Mutational variants of a minibinder against a bacterial LPXTG-motif cell wall anchor domain

The target is a bacterial LPXTG-motif cell wall anchor domain, possibly one part of a larger protein. Its site consists mainly of β-strands and adjoining loops, which offer backbone hydrogen bonds beside aromatic and aliphatic side chains. All structures and outcomes described here are model-based predictions, and none has been tested experimentally.

Target sequence: MVRRLMLMTLALLAVVGLSTPQASKAATMNYVRVMHASPDAPAVDIFVDGKAVLTSVPFFALSGQLALPDGTYTIDIAPAGAGVAASVFETKLTLEGGYTGTVAAVGSLGLGNFDVKLYEDNYSMTGAGMSRVRVIHGSPDAPAVDIKIAGTQNVVVKGAKFGDAATLEVPAGTYSFDISPAGSSTVLFTTPALRFESGWGYSLVASGFASKNFWVQSRVDMVK

Starting binder, 88 residues: MKKKDIKELKKKLKEGKDPVFYNDENDNPVIEVDGKKFYLVPESPGDKEDIMELYSLLNEYPEYEPAMGYDKEKEEYYIFAISKEEEE

This is the structural model for those sequences.
Amino acid sequence: MVRRLMLMTLALLAVVGLSTPQASKAATMNYVRVMHASPDAPAVDIFVDGKAVLTSVPFFALSGQLALPDGTYTIDIAPAGAGVAASVFETKLTLEGGYTGTVAAVGSLGLGNFDVKLYEDNYSMTGAGMSRVRVIHGSPDAPAVDIKIAGTQNVVVKGAKFGDAATLEVPAGTYSFDISPAGSSTVLFTTPALRFESGWGYSLVASGFASKNFWVQSRVDMVK
Amino acid sequence: MKKKDIKELKKKLKEGKDPVFYNDENDNPVIEVDGKKFYLVPESPGDKEDIMELYSLLNEYPEYEPAMGYDKEKEEYYIFAISKEEEE
């Protein structure tokens, strides 16, 4: 039983990547996950320096961590099975200094704002009795939004626009959130009551098209 | 999955019955509870209250990534989930 927690996909990681109190320059590794949050893109293959590292990644998917040494990498995203020459989006990422993050395909091919965003991941301990909650605005046609704790005047995120992420620490407990257009009292959506455990980290990702098919996806990023 | 299956799954989880999460031989995500299989696919519509409550319940399982959706034109709510459990 304990073995399963330690054997996290050895094929992808040569180093279990939760400790870095002092790395020599020759030993610095960076860790990235890949998220497909583009609501109108097909399943994709993802290439690093021309080599496929993930295949057939569908919308909603989040990969495990990929370990990469310091460097600048050419990232190509192609329709699944089409090969790197059929890449529809190419960018360069520079990773250094023990970075941990999430590389997210966001936006819409149809709207022309498809992009790759890099969000830093925080795996540090929370404050005592606190839970960490990250919200990601991944809806390509939604306005900038304010987020409040429902039933209060407590605005916890202000003016988050498409592509933004905000990270909160809140006392552990159960919360619903009201989402409004920035500067408006009109509530567009209220989440259900969600339980946030002490010492855990969460992501709530808004995606899809606000004008058509809106989605809210939850994930647990860190357990204590 | 149909509206009645969503209500049944919600009821079983609220009764404290233990779910088993897996992908079947066709990579379809399955929740098996009390000997019955429930298939959460993106086109599983349900009543608002049932979808909201089921989403909250599924959010308590770290091995699952639940998503709820809303289709504005049809005024319908949907639920979907991805299992991240690795093979033993």

In the starting complex, binder Pro66, Met68, Tyr70 and Lys72 pair through their backbones with target Ser218, Val216, Phe214 and Lys212, respectively. A binder helix bearing Met52, Tyr55, Ser56 and Asn59 lies alongside, over target Pro192 to Leu194. Each variant is made from the running best binder and compared with it. Residues numbered above 88 always belong to the target, and lower numbers refer to the binder unless marked otherwise.

With Ser56→Asn/Tyr78→Ala, the binder is predicted to bind worse, so the starting design stays. Asn56 keeps the hydrogen bond to the Ala193 backbone, but Ala78 scarcely reaches Trp215, against which the tyrosine rests. The pose shifts, separating Met52 and Met68 from Phe189 and breaking the salt bridge from Glu65 to Arg219. Lost aromatic packing is a plausible cause.

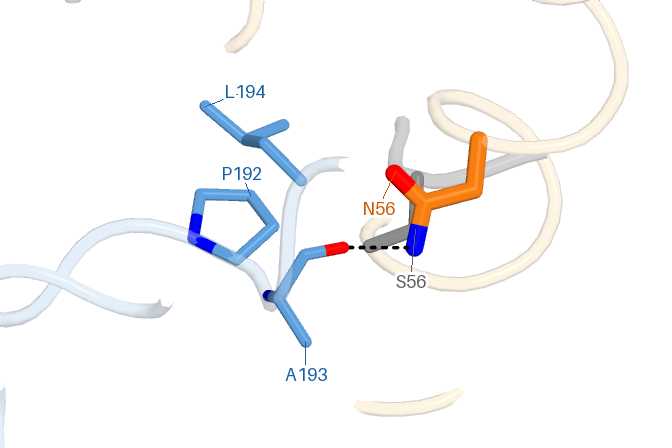
Ser56→Asn beside target Pro192, Ala193 and Leu194, with the old side chain in gray, the new one in orange and target residues in blue. Only one of the repeated predictions is pictured each time, with dashes for its possible hydrogen bonds; the text goes by what most predictions agree on, which may be fewer bonds.

The Met52→Phe/Asp71→Gln change seems to help in the model and is carried forward. Phe52 meets Phe189 and Pro192, as the methionine does. On the pairing strand, Gln71 lies against Asn213, which the shorter aspartate only grazes. Either the ring or the longer amide could supply the gain.

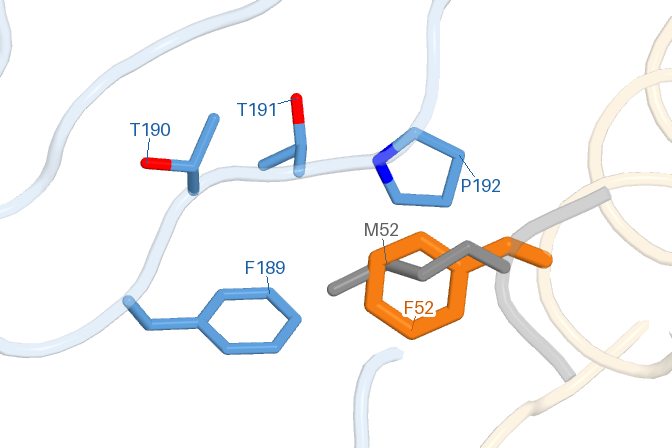
Met52→Phe beside target Phe189 to Pro192.

Glu65→Tyr/Ala67→Asn, when placed in the running best, sharply lowers predicted binding and is dropped. Tyr65 trades the Arg219 salt bridge for packing against target Leu62 and Arg219. Asn67 reaches target Phe60 and hydrogen-bonds to Gln217, while Pro62 leaves Trp200. The lost charge pair or the cost of burying an amide might outweigh the new contacts.

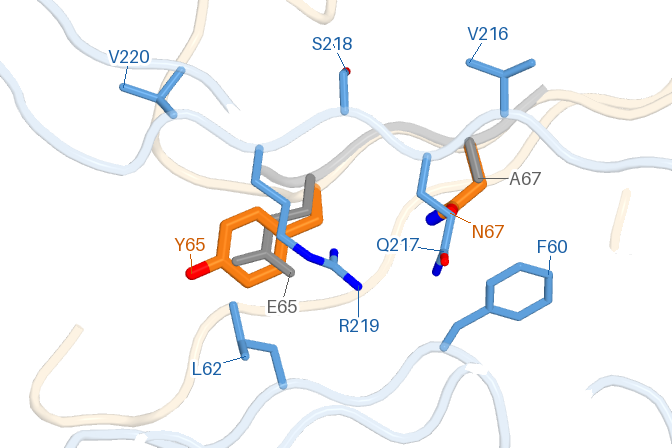
Glu65→Tyr/Ala67→Asn near target Phe60, Leu62, Gln217 and Arg219.

Relative to the running best, Phe52→Met/Tyr55→Phe/Asn59→Gln strengthens the modelled association, and all three mutations are kept. Without the hydroxyl, Phe55 replaces hydrogen bonds to Val216 and Ser218 with packing, and still covers Pro192 and Leu194. Gln59 hydrogen-bonds to the Arg195 backbone instead of Ser218. The restored Met52 touches Pro192 but not Phe189. A nonpolar ring may suit this largely hydrophobic patch, although its share cannot be separated from the others.

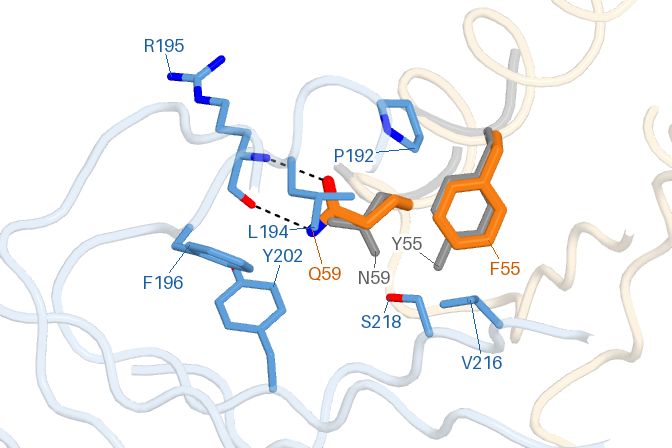
Tyr55→Phe/Asn59→Gln among target Pro192, Leu194, Arg195, Val216 and Ser218.

For variant Ala67→Asn/Gln71→Asp, predicted affinity falls below that of the running best, which stands. Asn67 again contacts target Phe60 and bonds to Gln217, Asp71 stays against Asn213, and Glu43 loses Trp215. Both variants containing Asn67 fare worse, suggesting that its hydrogen bond does not repay placing a polar group beside an aromatic surface.

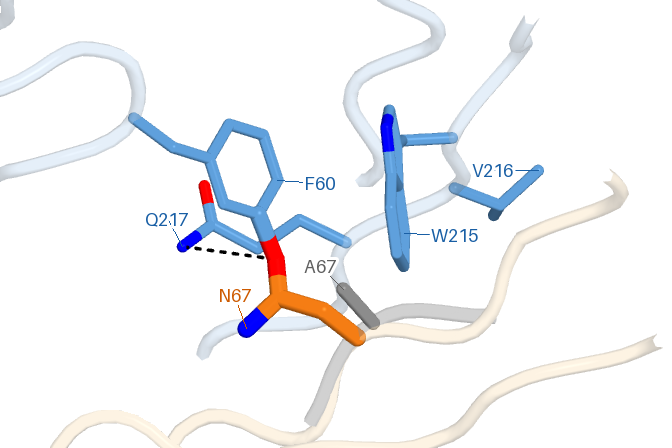
Ala67→Asn near target Phe60, Trp215 and Gln217.

Computed against the running best, Glu60→Gln/Pro62→Thr/Tyr78→Arg/Glu87→Arg is negative for binding and is set aside. Gln60 and Arg87 gain hydrogen bonds to the Ala193 and Val220 backbones, respectively, but Arg87 approaches the like charge of target Arg33. Thr62 gives up Trp200 and Val220, and Arg78 hardly meets Trp215. The binder moves, and Tyr70 loses its backbone pairing with Phe214. Repulsion, poorer packing and disturbed pairing may all contribute.

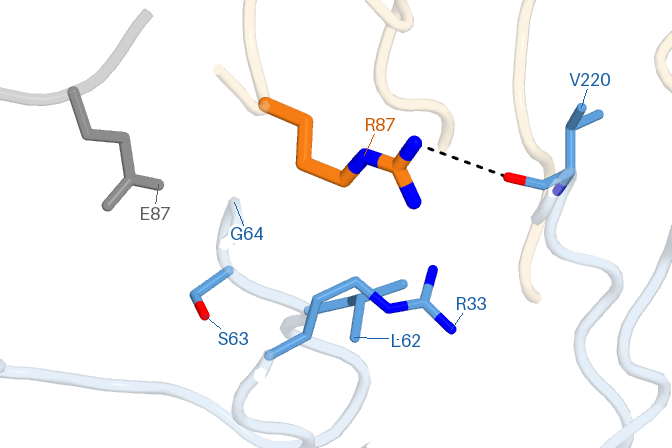
Glu87→Arg near target Arg33, Leu62 and Val220, with the old binder superposed on the new pose.

As for Glu60→Arg/Tyr64→Ile/Glu65→Tyr/Gln71→Asp, the binder ends up with better predicted binding and becomes the running best. Tyr65 spreads across target Leu62, Gln217 and Arg219 in place of the salt bridge. Arg60 and Asp71 retain contact with Arg195 and Asn213, respectively, while Ile64 has no stable partner. Pro62 gains Val223 and Ala67 gains target Phe60, though Lys84 loses a hydrogen bond to Val220. Tyr65 is thus acceptable in this setting, which points toward Asn67 as the liability in their earlier combination.

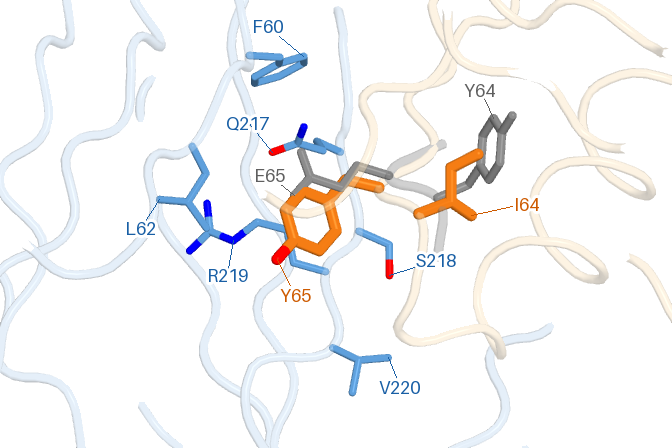
Tyr64→Ile/Glu65→Tyr near target Leu62, Gln217, Ser218 and Arg219.

The Asp27→Glu/Gly46→Val/Ala67→Leu/Gly69→Ala change appears to hurt modelled binding and is not kept. Glu27 and Val46 make no lasting target contact. Leu67 touches the same residues as alanine, target Phe60, Trp215 and Gln217, and Ala69 adds a methyl group against Trp215. Further along, Asp71 loses Asn213 and Lys72 loses Ser211, suggesting that extra bulk beneath the strand disturbs its seating.

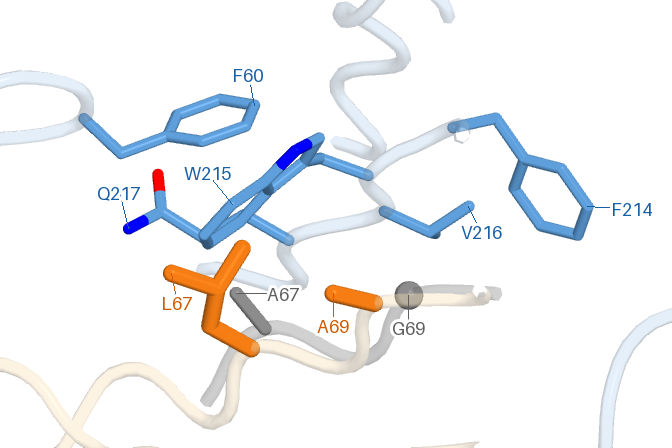
Ala67→Leu/Gly69→Ala facing target Phe60 and Phe214 to Gln217.

Lys72→Gln/Glu86→Leu, introduced into the running best, leaves predicted binding about where it was and is not adopted. Gln72 preserves the backbone pairing with Lys212 and exchanges contact with Ser211 for a hydrogen bond to the Ala210 backbone. Position 86 engages the target in neither form. The main chain at position 72 may matter more than its side chain.

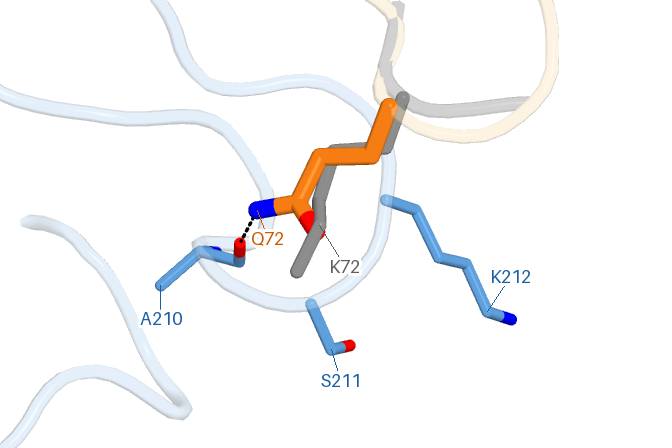
Lys72→Gln beside target Ala210, Ser211 and Lys212.

Compared with the running best, Asn23→Trp/Met52→Ile/Ser56→Val weakens the computed association and is discarded. Trp23 reaches target Arg3 and Ile52 stays on Pro192. Val56 also touches Pro192 but cannot make serine's hydrogen bond to Ala193. Meanwhile Phe55 loses Pro192 and Met68 loses Phe189. The missing hydroxyl could be responsible, as could placing two β-branched residues in a helix.

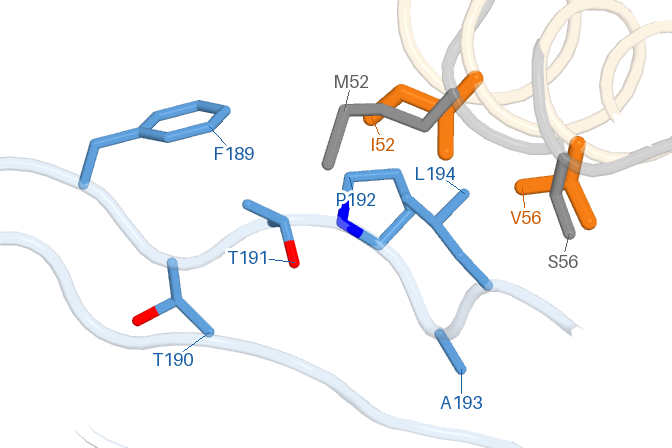
Met52→Ile/Ser56→Val along target Phe189 to Leu194.

Variant Ser56→Asn/Tyr65→Phe/Phe80→Ile has lower expected affinity than the running best, which is retained. Asn56 keeps the Ala193 bond and adds packing there and at Leu194, while Gln59 leaves Ser218. Phe65 lacks tyrosine's contact with Gln217. Ile80 still meets target Phe60 and Trp215, but without an aromatic face. These modest differences do not identify a single cause.

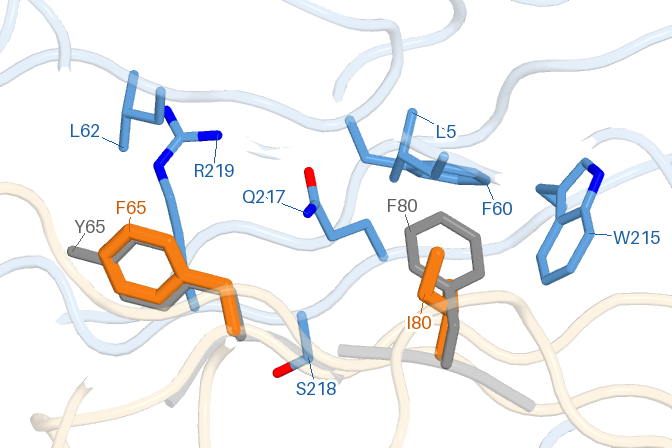
Tyr65→Phe/Phe80→Ile near target Phe60, Leu62, Trp215, Gln217 and Arg219.

The computed outcome of Ser56→Ile/Gln59→Val/Pro62→Met is strongly negative for binding, and the running best is unchanged. Ile56 and Val59 touch Pro192 and Ser218, respectively, but forfeit the hydrogen bonds to the Ala193 and Arg195 backbones. Met62 holds Val220 and Val223 but loses Trp200. Nonpolar contact seems a poor substitute for the helix's polar anchors, although the proline replacement may also be costly.

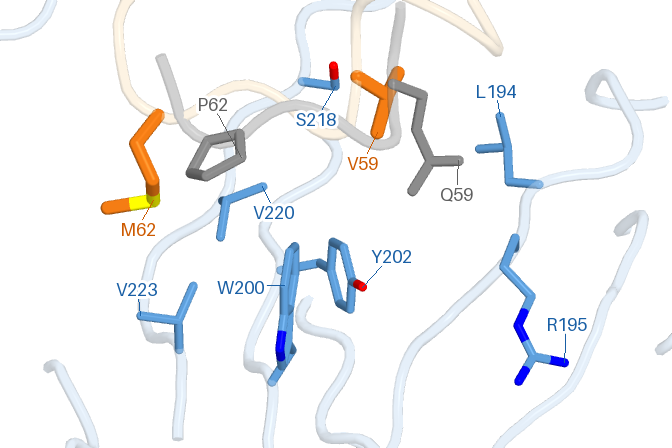
Gln59→Val/Pro62→Met near target Leu194, Arg195, Trp200, Ser218 and Val220.

With Pro66→Trp/Met68→Phe, the binder is predicted to bind far worse, and neither mutation is kept. Both positions preserve their backbone hydrogen bonds, and Phe68 adds packing against Phe214 and Val216 to that against Phe189 and Pro192. However, position 66 and Gln59 both stop packing against Ser218. The contacts alone do not explain so large a drop; crowding or loss of proline's rigidity might.

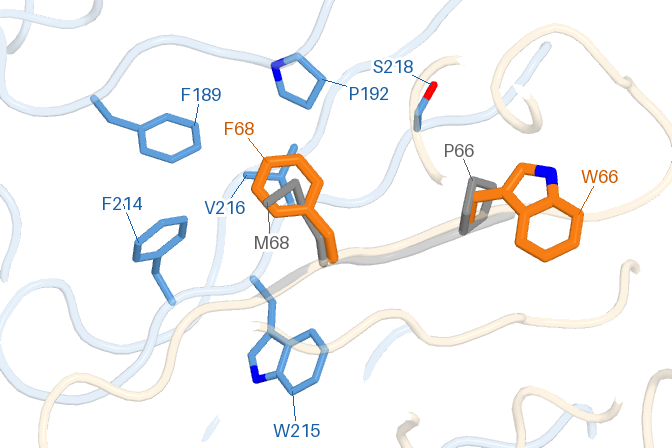
Pro66→Trp/Met68→Phe near target Phe189, Pro192, Phe214, Val216 and Ser218.

The Pro62→Met/Pro66→Asn change seems to hurt greatly in the model and is rejected. Met62 again misses Trp200. Asn66 keeps the backbone bond to Ser218 but loses the packing, while Gln59 leaves Ser218 and Tyr65 leaves Gln217. Since variants with either a bulky or a small polar residue at position 66 fare badly, the prolines may serve to shape the loop and strand, though neither is replaced alone.

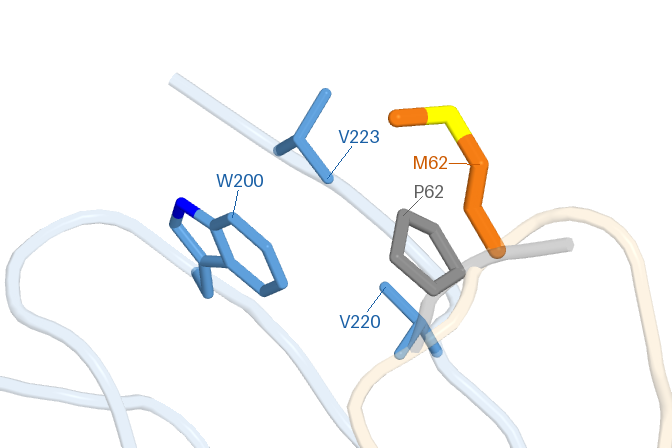
Pro62→Met beside target Trp200, Val220 and Val223.

Asn26→Trp/Val41→Trp, when placed in the running best, leaves modelled binding essentially unchanged and is not carried forward. Neither original loop residue holds a target contact, whereas Trp26 reaches target Arg4 and Trp41 reaches target Arg4 and Leu5. Extra surface against this N-terminal segment apparently adds little.

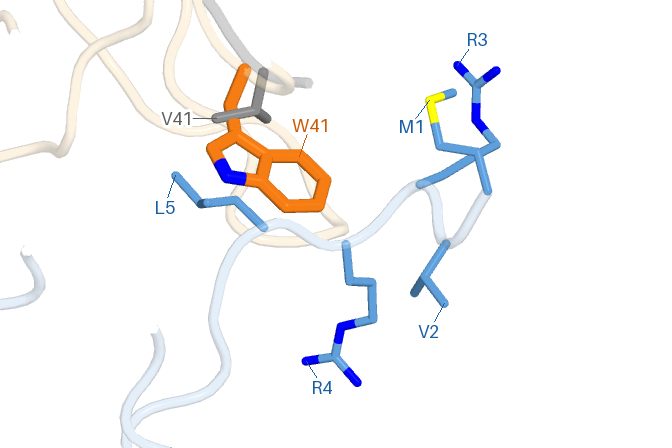
Val41→Trp beside target Met1 to Leu5.

The best design overall differs from the start by Tyr55→Phe/Asn59→Gln/Glu60→Arg/Tyr64→Ile/Glu65→Tyr, with positions 52 and 71 back at their original residues. It is predicted to bind far better than the start, and its interface is modelled with confidence.

Final binder sequence: MKKKDIKELKKKLKEGKDPVFYNDENDNPVIEVDGKKFYLVPESPGDKEDIMELFSLLQRYPEIYPAMGYDKEKEEYYIFAISKEEEE

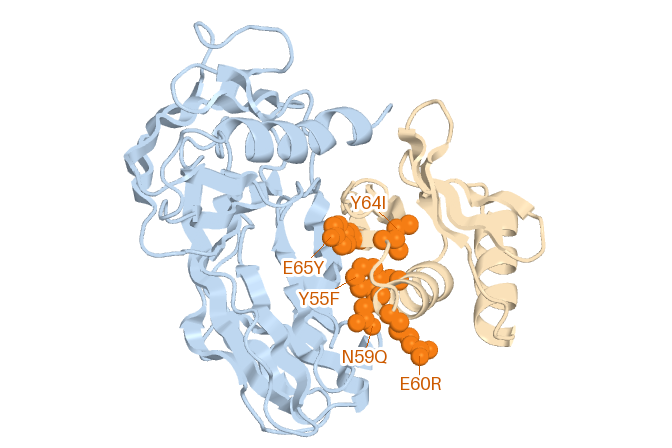
The final complex, with the target in pale blue, the binder in pale orange and side chains that differ from the start as orange spheres.

The predictions favor a binder that pairs a strand with target Lys212 to Ser218 through the backbones of positions 66, 68, 70 and 72. Along and just before this strand, they favor prolines at 62 and 66, tyrosine at 65, small residues at 67 and 69, and a flexible methionine at 68, with aromatic residues at 78 and 80 covering target Trp215 and Phe60. On the helix, they favor nonpolar Met52 and Phe55 against target Pro192, with Ser56 and Gln59 hydrogen-bonding to the target backbone. Because the mutations come in groups, each preference is an inference. The changes to avoid appear to be replacing those prolines, putting bulky or polar groups beneath the strand, removing the aromatic cover of Trp215, and exchanging the helix's hydrogen-bonding side chains for β-branched hydrophobic ones.